The starting design is a minibinder of 83 residues folded as three helices. It sits on its target mostly through the second and third helices, with the tail after the third adding a few contacts. The target is a Roadblock/LC7 domain-containing protein from Diaphorobacter. Every structure here is a computed model, and every verdict on binding is derived from such models, not measured at the bench.

Target sequence: MQTPIAISEVLDLYQCNCAGLYGAVVATQDGLVLGATTSFGGDTPAATAASLWLHLQEDLSMIQTVAVSEALLWVDHGVWYLGRLENRHLLLAYTKSPTGLAH
Starting design: SSEEKAKKAIEKFAESTESSLREMEEEGASEEEIRAFMAKSRKEFKSLIKKNGLSPELIDFARIQEFRSLARILNIRLKEYLQ

Predicted complex (target, then binder):
Amino acid sequence: MQTPIAISEVLDLYQCNCAGLYGAVVATQDGLVLGATTSFGGDTPAATAASLWLHLQEDLSMIQTVAVSEALLWVDHGVWYLGRLENRHLLLAYTKSPTGLAH
Amino acid sequence: SSEEKAKKAIEKFAESTESSLREMEEEGASEEEIRAFMAKSRKEFKSLIKKNGLSPELIDFARIQEFRSLARILNIRLKEYLQ
């Protein structure tokens, strides 16, 4: 693993301070893990981020040429986020049901 | 509308947090200082959301801003480490 220790530490810090964050991974666009929360351990989340990014960029551009910057997917009990960082790596994150914000 | 005012306040808070973090990084702030700032920012964000109500639309908007805030933090923090 080539990931600097700081990536995992930043993700852990934000997870502690972000209500509902289940997990996150920072990945290269070819699917390599650069850092991840424990919940997103292994290769699958990073590979998924890369695959989703490629399909979104290519498929939407078949209709109209665009540069995709972020995508949000509302699912049964949470929201997925996929975004491109300034250094062109990918952030894939998932929150579960709202917790500390709801009464 | 009051909901538009709440969304604007959330956006301004996120922008202010990013600006402060960027300055701290440029000035060489320690990891302890950054952790303390992030903890304070999180508390203020939660308070801001509670003060402005908990409508489903506002909760969704706040969730989106939390994701974007994570991305901004990564952009700031990883610039020095991900050459």
């Amino acid at each position: 693993m080539q990931t600097p220790i700081a990536i995992s530490e930043v993700l852990d810090l934000y997870q502690c301070n972000c209500a509902g964050l289940y997990g996150a991974v920072v990945a290269t666009q070819d699917g390599l893990v650069l850092g991840a929360t424990t919940s997103f351990g292994g290769d699958t989340p990073a590979a998924t981020a890369a695959s989703l990014w490629l399909h979104l960029q290519e498929d939407l551009s078949m209709i109209q040429t665009v540069a995709v910057s972020e995508a949000l997917l509302w699912v049964d009990h949470g929201v997925w986020y996929l975004g491109r960082l300034e250094n062109r790596h990918l952030l894939l994150a998932y929150t579960k049901s709202p917790t500390g914000l709801a009464h | 509308s009051s909901e538009e005012k709440a969304k604007k306040a959330i956006e301004k808070f996120a922008e202010s947090t990013e600006s402060s973090l960027r300055e701290m990084e440029e000035e060489g702030a320690s990891e302890e200082e950054i952790r303390a700032f992030m903890a304070k920012s999180r508390k203020e964000f939660k308070s801001l959301i509670k003060k402005n109500g908990l409508s489903p639309e506002l909760i969704d908007f706040a969730r989106i801003q939390e994701f974007r805030s994570l991305a901004r933090i990564l952009n700031i923090r990883l610039k020095e480490y991900l050459q």

Look at the third helix first. The binder's F67 lies among the target's L72, V79, Y81, A93 and T95, while its L70 and L74 cover other greasy residues, including L11 and L91. Around them are polar contacts: the binder's R68 forms a salt bridge with the target's E70, and the side chain of its N75 hydrogen-bonds to the backbone of E86. On the second helix, the binder's R42 reaches N17 and C18, and R35 rests on L13. This is our first parent sequence, and each variant is judged against the best design so far.

What's the predicted binding verdict on R to Y at position 35 with F to Q at position 67?

Result: Unfavorable: much weaker predicted binding, so the parent sequence stays. The model finds no dependable placement for either new side chain. In the parent, R35 touches the target's L13 and F67 fills a largely hydrophobic patch. A likely reason is that glutamine's polar amide suits that patch poorly, though the two mutations can't be separated.

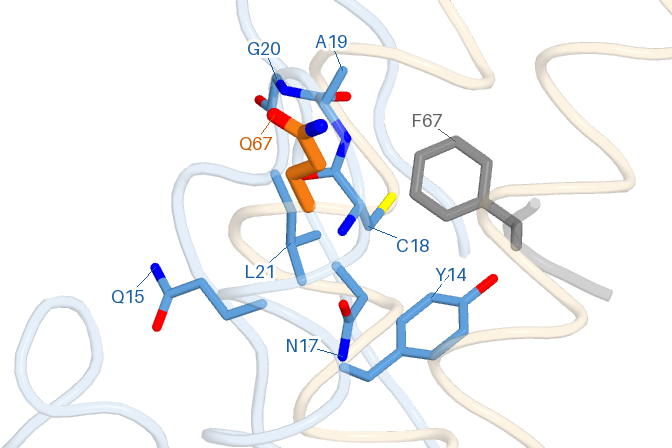
Close-up of F to Q at position 67, laid onto the earlier design's pose, with the old side chain gray, the new one orange and target residues Y14 to L21 blue. These views use one predicted model apiece and draw its polar contacts as dashes; a bond that most other predictions lack is treated as absent in the text.

Does combining R to P at position 22, M to F at position 38 and I to D at position 59 compromise predicted binding relative to the parent sequence?

Result: Yes, it compromises it badly in the predictions, and the parent sequence is kept. R22 and M38 only graze the target, but I59 rests against the target's P98. Aspartate would put a charge where a greasy side chain sat, which may contribute. With no reliable pose for the variant, the share of each mutation stays unknown.

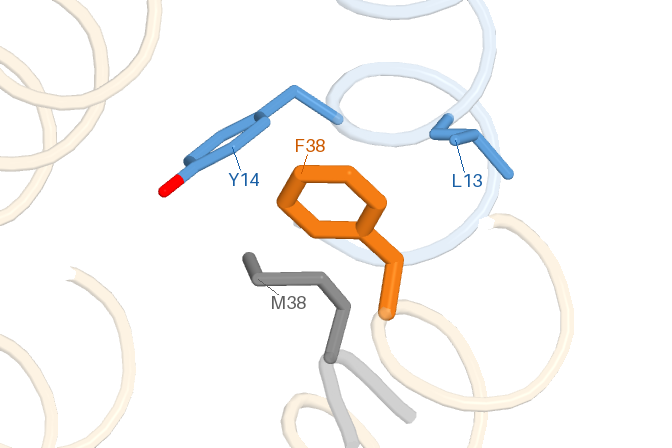
Close-up of M to F at position 38, with the target's L13 and Y14.

Before I put R to K at position 42 and N to D at position 75 on the order sheet, tell me: is the pair expected to hurt binding to the target?

Result: No, it's predicted to be essentially neutral, and the parent sequence is unchanged. K42 loses the side-chain hydrogen bond to the backbone of N17 but still touches N17 and A19. D75 keeps its hydrogen bond to the backbone of E86, despite bringing a negative charge near that acidic residue. Retaining those contacts may be why little changes.

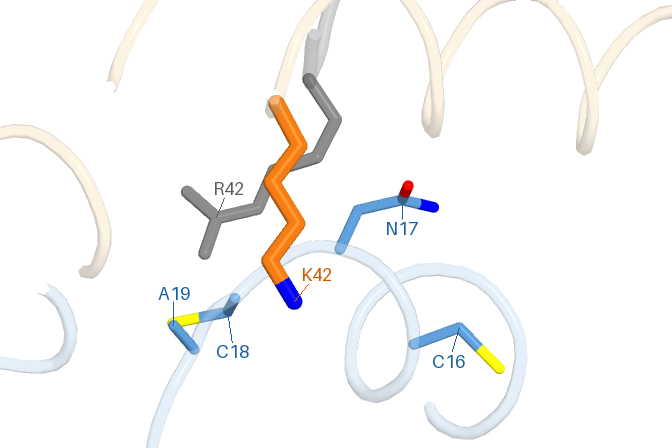
Close-up of R to K at position 42, with the target's C16, N17, C18 and A19.

Is the variant with A to I at position 39 and R to G at position 42 worth synthesizing if my goal is tighter binding?

Result: Probably not; predicted binding looks unchanged, and neither mutation is carried forward. I39 gains contact with the target's L13, while G42, with no side chain to reach out, gives up the hydrogen bond to N17's backbone and the contact with C18. The gain and the loss may roughly cancel.

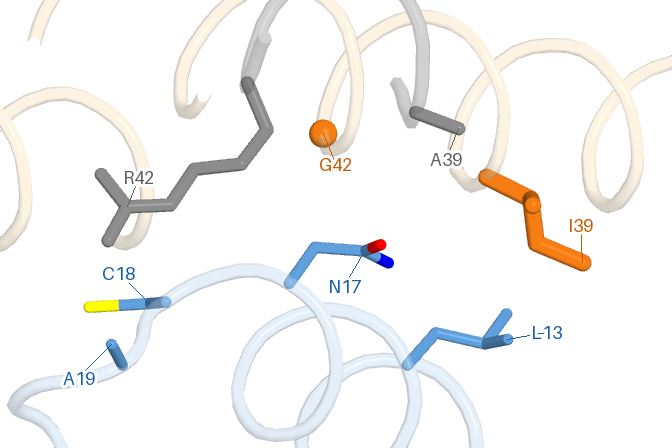
Close-up of R to G at position 42 and A to I at position 39, with the target's L13, N17, C18 and A19.

Is binding to the target predicted to be enhanced by K to I at position 50 together with N to M at position 75?

Result: No, it's predicted to be diminished, and the parent sequence holds. K50 has no steady contact to lose. N75 does: it touches L85 and E86 and hydrogen-bonds to E86's backbone. Methionine's side chain can't replace that amide's hydrogen bond, a plausible reason for the drop, although the variant's own pose is too uncertain to check.

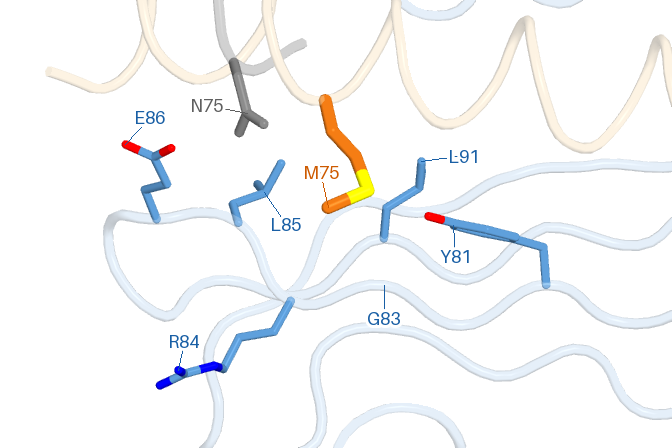
Close-up of N to M at position 75, with target residues including L85, E86 and L91.

Indicate whether E to L at position 66 with R to Y at position 68 raises, lowers, or preserves predicted binding to the target.

Result: Lowers it, by prediction, so both mutations are dropped. In the parent, E66's backbone hydrogen-bonds to the target's Y14, and R68 pairs with E70. Tyrosine carries no positive charge to answer E70, which probably matters. The model gives no trustworthy view of the new contacts, and the pair was tested only together.

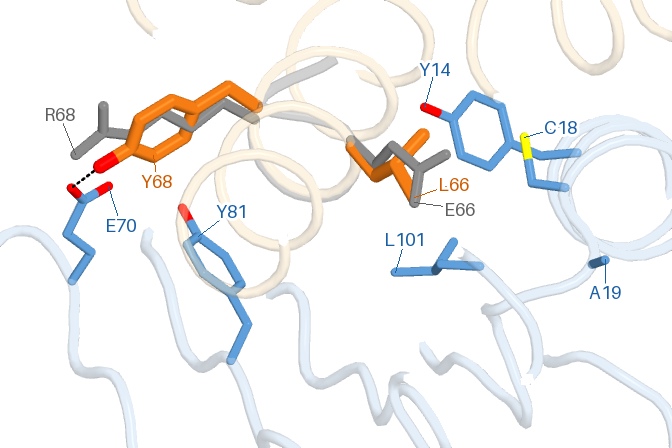
Close-up of E to L at position 66 and R to Y at position 68, with target residues including Y14, C18, E70 and Y81.

What's the predicted binding verdict on E to Q at position 66 with F to I at position 67?

Result: Favorable: stronger predicted binding, and both mutations enter the new parent sequence. Q66 now touches the target's C18, though the backbone bond to Y14 is gone. I67 keeps Y81 and A93 but loses L72, V79 and T95. Isoleucine is smaller than phenylalanine yet still hydrophobic, which may suit this patch. Nearby, I34 gains L13 and D60 gains V79, while R42 loses its bond to N17's backbone. The contacts alone don't fully explain the gain.

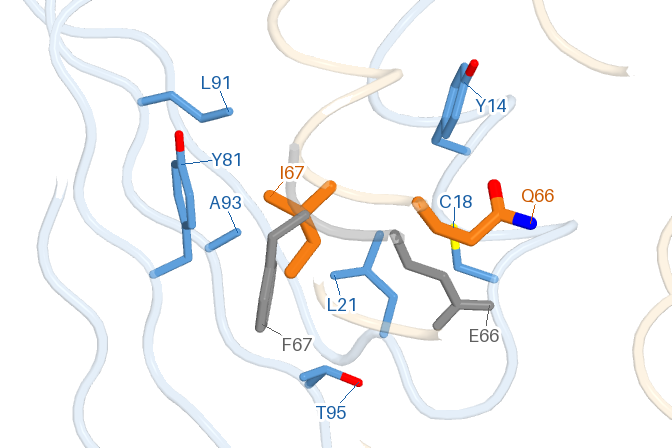
Close-up of F to I at position 67 and E to Q at position 66, with target residues including C18, Y81, A93 and T95.

Does the trio of R to Y at position 42, R to Q at position 63 and S to E at position 69 compromise predicted binding relative to the parent sequence?

Result: Yes, it compromises it severely in the model, and the parent sequence stands. Y42 touches N17 and C18 but loses a hydrogen bond to C16's backbone. Q63 trades its bond to K96's backbone for one to A19's, and drops S97. E69 no longer hydrogen-bonds to Y14. Glutamine is shorter than arginine and uncharged, so a weaker hold at 63 is one possible factor among three.

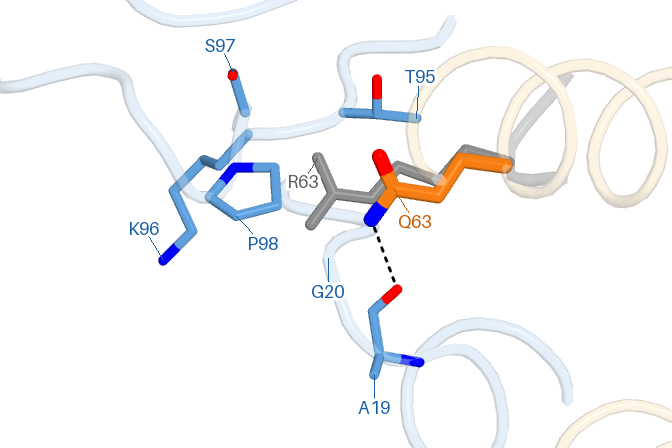
Close-up of R to Q at position 63, with target residues including A19, T95, K96 and S97.

Before I put M to L at position 38 and D to M at position 60 on the order sheet, tell me: is the pair expected to hurt binding to the target?

Result: No, it's actually predicted to help, and both mutations join the parent sequence. D60 hydrogen-bonds to the target's W74 and touches V79. M60 gives up that bond but reaches W74, V79, S97, P98 and L101. L38 adds Y14 and C16 to L13 and N17. Swapping a charged side chain for a hydrophobic one beside W74 and P98 probably helps, though L38 may share the credit.

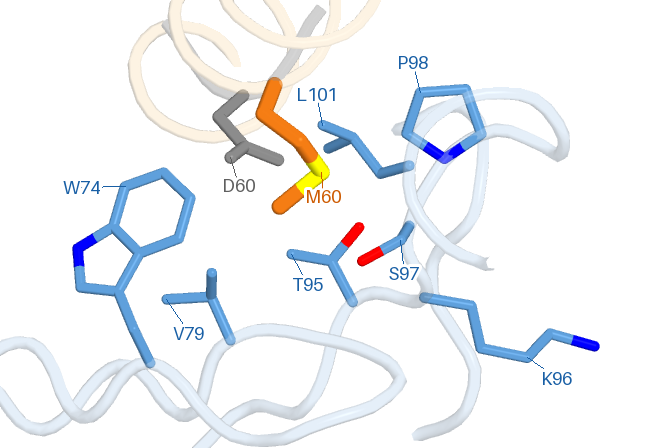
Close-up of D to M at position 60, with target residues including W74, V79, P98 and L101.

Is the variant with E to Y at position 25 and R to L at position 68 worth synthesizing if my goal is tighter binding?

Result: No, it's predicted to bind much worse, and the parent sequence is retained. E25 hydrogen-bonds to the target's Y14, and R68 holds its salt bridge with E70. Leucine is uncharged, so it would leave E70 unpaired, a likely part of the cost. No confident model of the variant shows what replaces either contact.

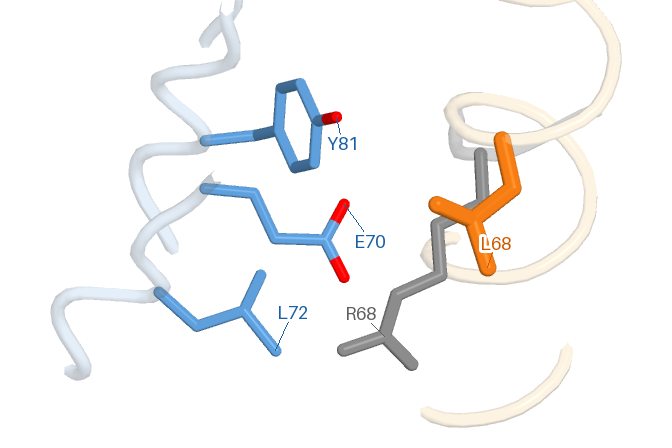
Close-up of R to L at position 68, with the target's E70, L72 and Y81.

Is binding to the target predicted to be enhanced by E to K at position 31, R to L at position 77 and L to Q at position 78?

Result: Yes, it's predicted to be greatly enhanced, and all three mutations enter the parent sequence. E31 touches L13; K31 instead lies along the target's Q2, T3, P4 and I5. Next to it, I34 moves from L13 to I5, and R35 gains a hydrogen bond to P4's backbone. Lysine's longer side chain may favor this reach. Meanwhile L77 and Q78 make less contact than the residues they replace, so the gain doesn't obviously come from them, but no variant isolates K31.

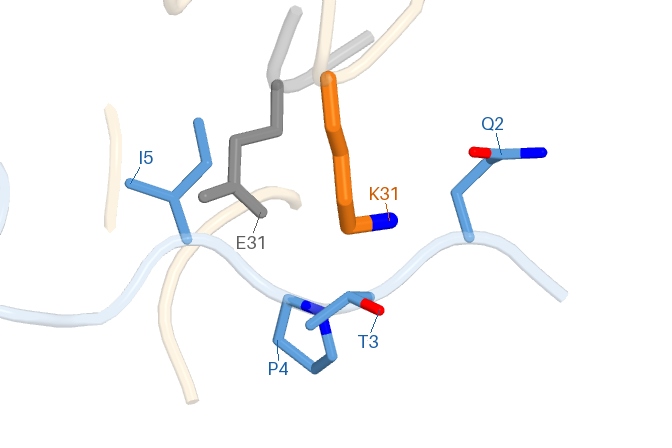
Close-up of E to K at position 31, the old binder laid onto the new pose, with the target's Q2, T3, P4 and I5.

Indicate whether K to E at position 46 with R to L at position 63 raises, lowers, or preserves predicted binding to the target.

Result: Lowers it, and by a large predicted margin, so the parent sequence stays. R63 hydrogen-bonds to the backbones of N17 and K96; L63 can't, because its side chain is purely hydrocarbon, and it settles for G20 and T95. E46 loses K46's contact with C16. K31 gains a salt bridge with the target's E9, but R35 loses its bond to P4's backbone.

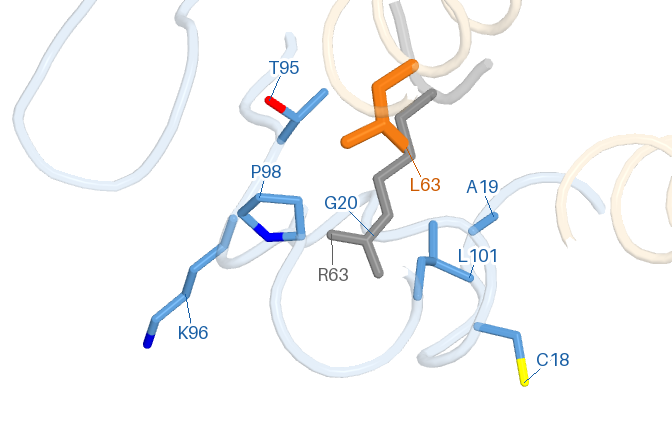
Close-up of R to L at position 63, with target residues including A19, G20, T95 and K96.

What's the predicted binding verdict on A to R at position 71 with K to R at position 79?

Result: Indifferent: no real change predicted, and the parent sequence remains. A71 only skims the target, whereas R71 hydrogen-bonds to R84's backbone and touches L85. Position 79 has no steady contact before or after. The contacts don't show why R71's additions bring no expected benefit.

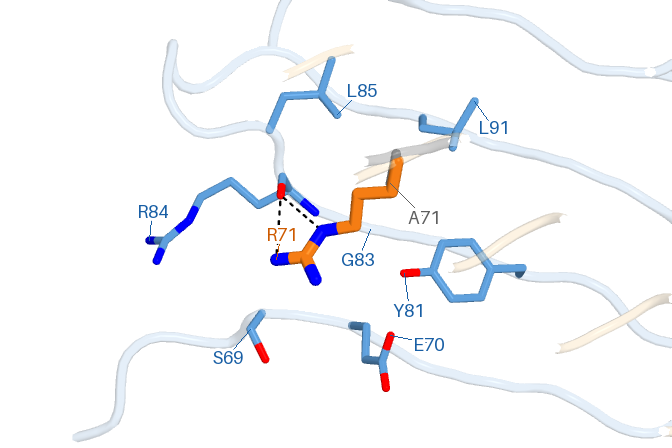
Close-up of A to R at position 71, paired with K to R at position 79, with target residues including R84 and L85.

Does A to I at position 39, with K to Q at position 46 and A to R at position 71, compromise predicted binding relative to the parent sequence?

Result: No, it matches it in the predictions, and nothing is carried forward. I39 gains L13, Q46 keeps C16, and R71 forms a salt bridge with the target's E70 as well as hydrogen bonds to the backbones of S69 and R84. Against that, R42 loses its bond to A19's backbone, which may offset some of the gain.

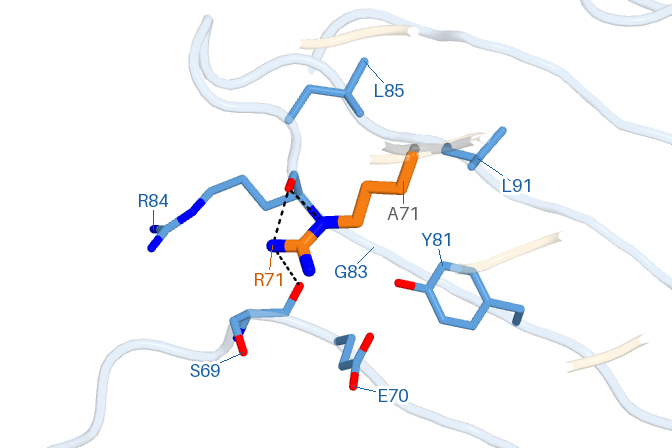
Close-up of A to R at position 71, in the variant that also changes positions 39 and 46, with target residues including S69, E70, R84 and L85.

Before I put A to I at position 39, A to R at position 71 and K to R at position 79 on the order sheet, tell me: is the trio expected to hurt binding to the target?

Result: No, it's predicted to be essentially neutral, so the parent sequence is unaltered. I39 again meets L13, and R71 again pairs with E70 and bonds to R84's backbone. R79 still finds no steady partner. R42 once more gives up A19's backbone, a loss that may balance the additions.

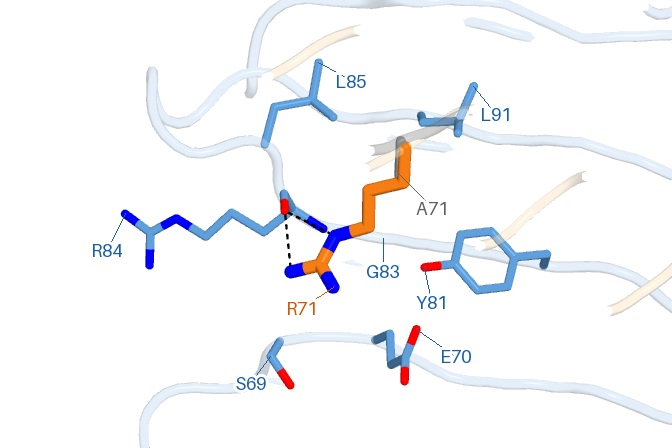
Close-up of A to R at position 71, in the variant that also changes positions 39 and 79, with target residues including E70, Y81, R84 and L85.

Is the variant with just A to I at position 39 and A to R at position 71 worth synthesizing if my goal is tighter binding?

Result: Probably not; predicted binding looks unchanged, and the parent sequence is kept. I39 touches L13, R71 pairs with E70, and R63 adds G20, yet R42 again loses its bond to A19's backbone. The same trade may be at work: new contacts at the edge, paid for elsewhere.

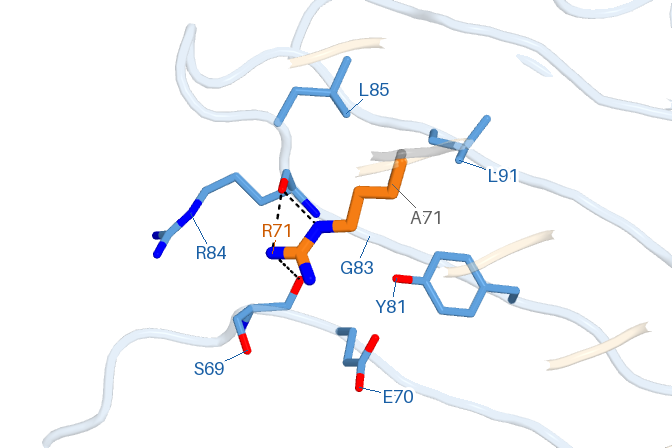
Close-up of A to R at position 71, paired only with A to I at position 39, with target residues including S69, E70, R84 and L85.

Is binding to the target predicted to be enhanced by R to Y at position 35, L to T at position 74 and L to F at position 82?

Result: No, it's predicted to be strongly diminished, and the parent sequence holds. R35 pairs with the target's E9 and bonds to P4's backbone; Y35 keeps only I5 and adds L13. T74 barely meets the target where L74 covered L85 and L91. F82 actually gains contacts. Losing arginine's charge beside E9 is a likely factor, but threonine's smaller, more polar side chain may matter too.

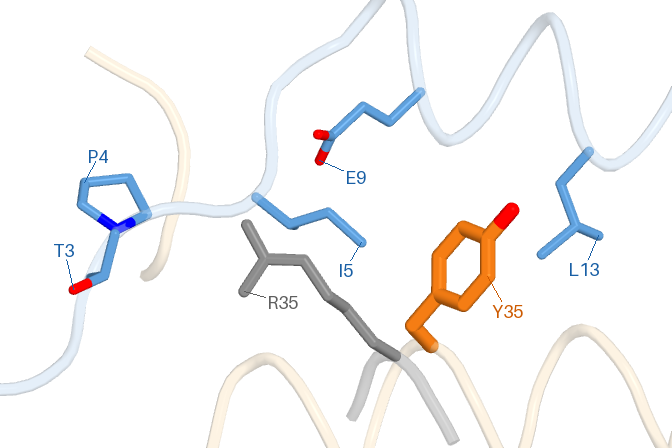
Close-up of R to Y at position 35, with the target's T3, P4, I5, E9 and L13.

Indicate whether F to L at position 45, R to L at position 63 and Y to M at position 81 together raise, lower, or preserve predicted binding to the target.

Result: They lower it, again by a large predicted margin, and the parent sequence is unchanged. The whole pose shifts. L45 loses F45's contact with A19, L63 loses the hydrogen bonds to the backbones of N17 and K96, and M81 loses a backbone-to-backbone bond with I5. Leucine's inability to hydrogen-bond at 63 is a plausible contributor, not a proven one.

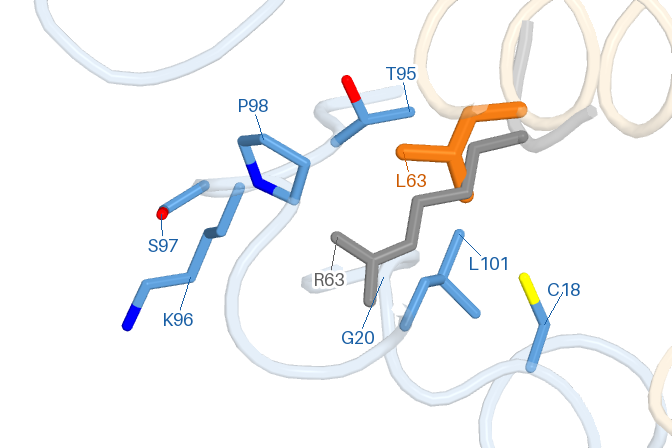
Close-up of R to L at position 63, with target residues including G20, T95, K96 and L101.

The overall best is therefore the parent sequence that took in K31, L77 and Q78, on top of L38, M60, Q66 and I67. It is predicted to bind far better than the starting design.

Final design: SSEEKAKKAIEKFAESTESSLREMEEEGASKEEIRAFLAKSRKEFKSLIKKNGLSPELIMFARIQQIRSLARILNILQKEYLQ

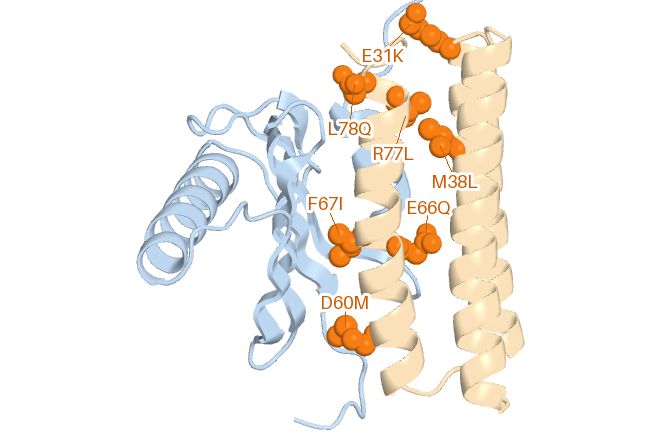
The whole final complex, with the target pale blue, the binder pale orange, and side chains that differ from the start shown as orange spheres.

So what does this target want from a binder? The predictions favor a hydrophobic core on the third helix: isoleucine at 67, methionine at 60, and leucine at 70 and 74. Polar replacements at 67 and 74 appear only in variants predicted to be much weaker, though always in company. Around that core, they favor arginine at 68 to answer the target's E70, arginine at 63 for the backbones of N17 and K96, and at 75 a side chain that can hydrogen-bond to E86's backbone: asparagine, or apparently aspartate, but not methionine.

On the second helix, lysine at 31 and arginine at 35 suit the target's first loop and nearby E9, while tyrosine at 35 goes with large predicted losses. Position 42 looks more forgiving, since lysine and glycine pass as neutral there, although tyrosine sits in a much weaker variant. Extra contacts from isoleucine at 39 or arginine at 71 bring no predicted gain. The cautions are to avoid stripping charge from 35, 63 or 68, or putting polarity into the greasy center. Most of these mutations were tested in groups, so treat each lesson as a lead, not a proof.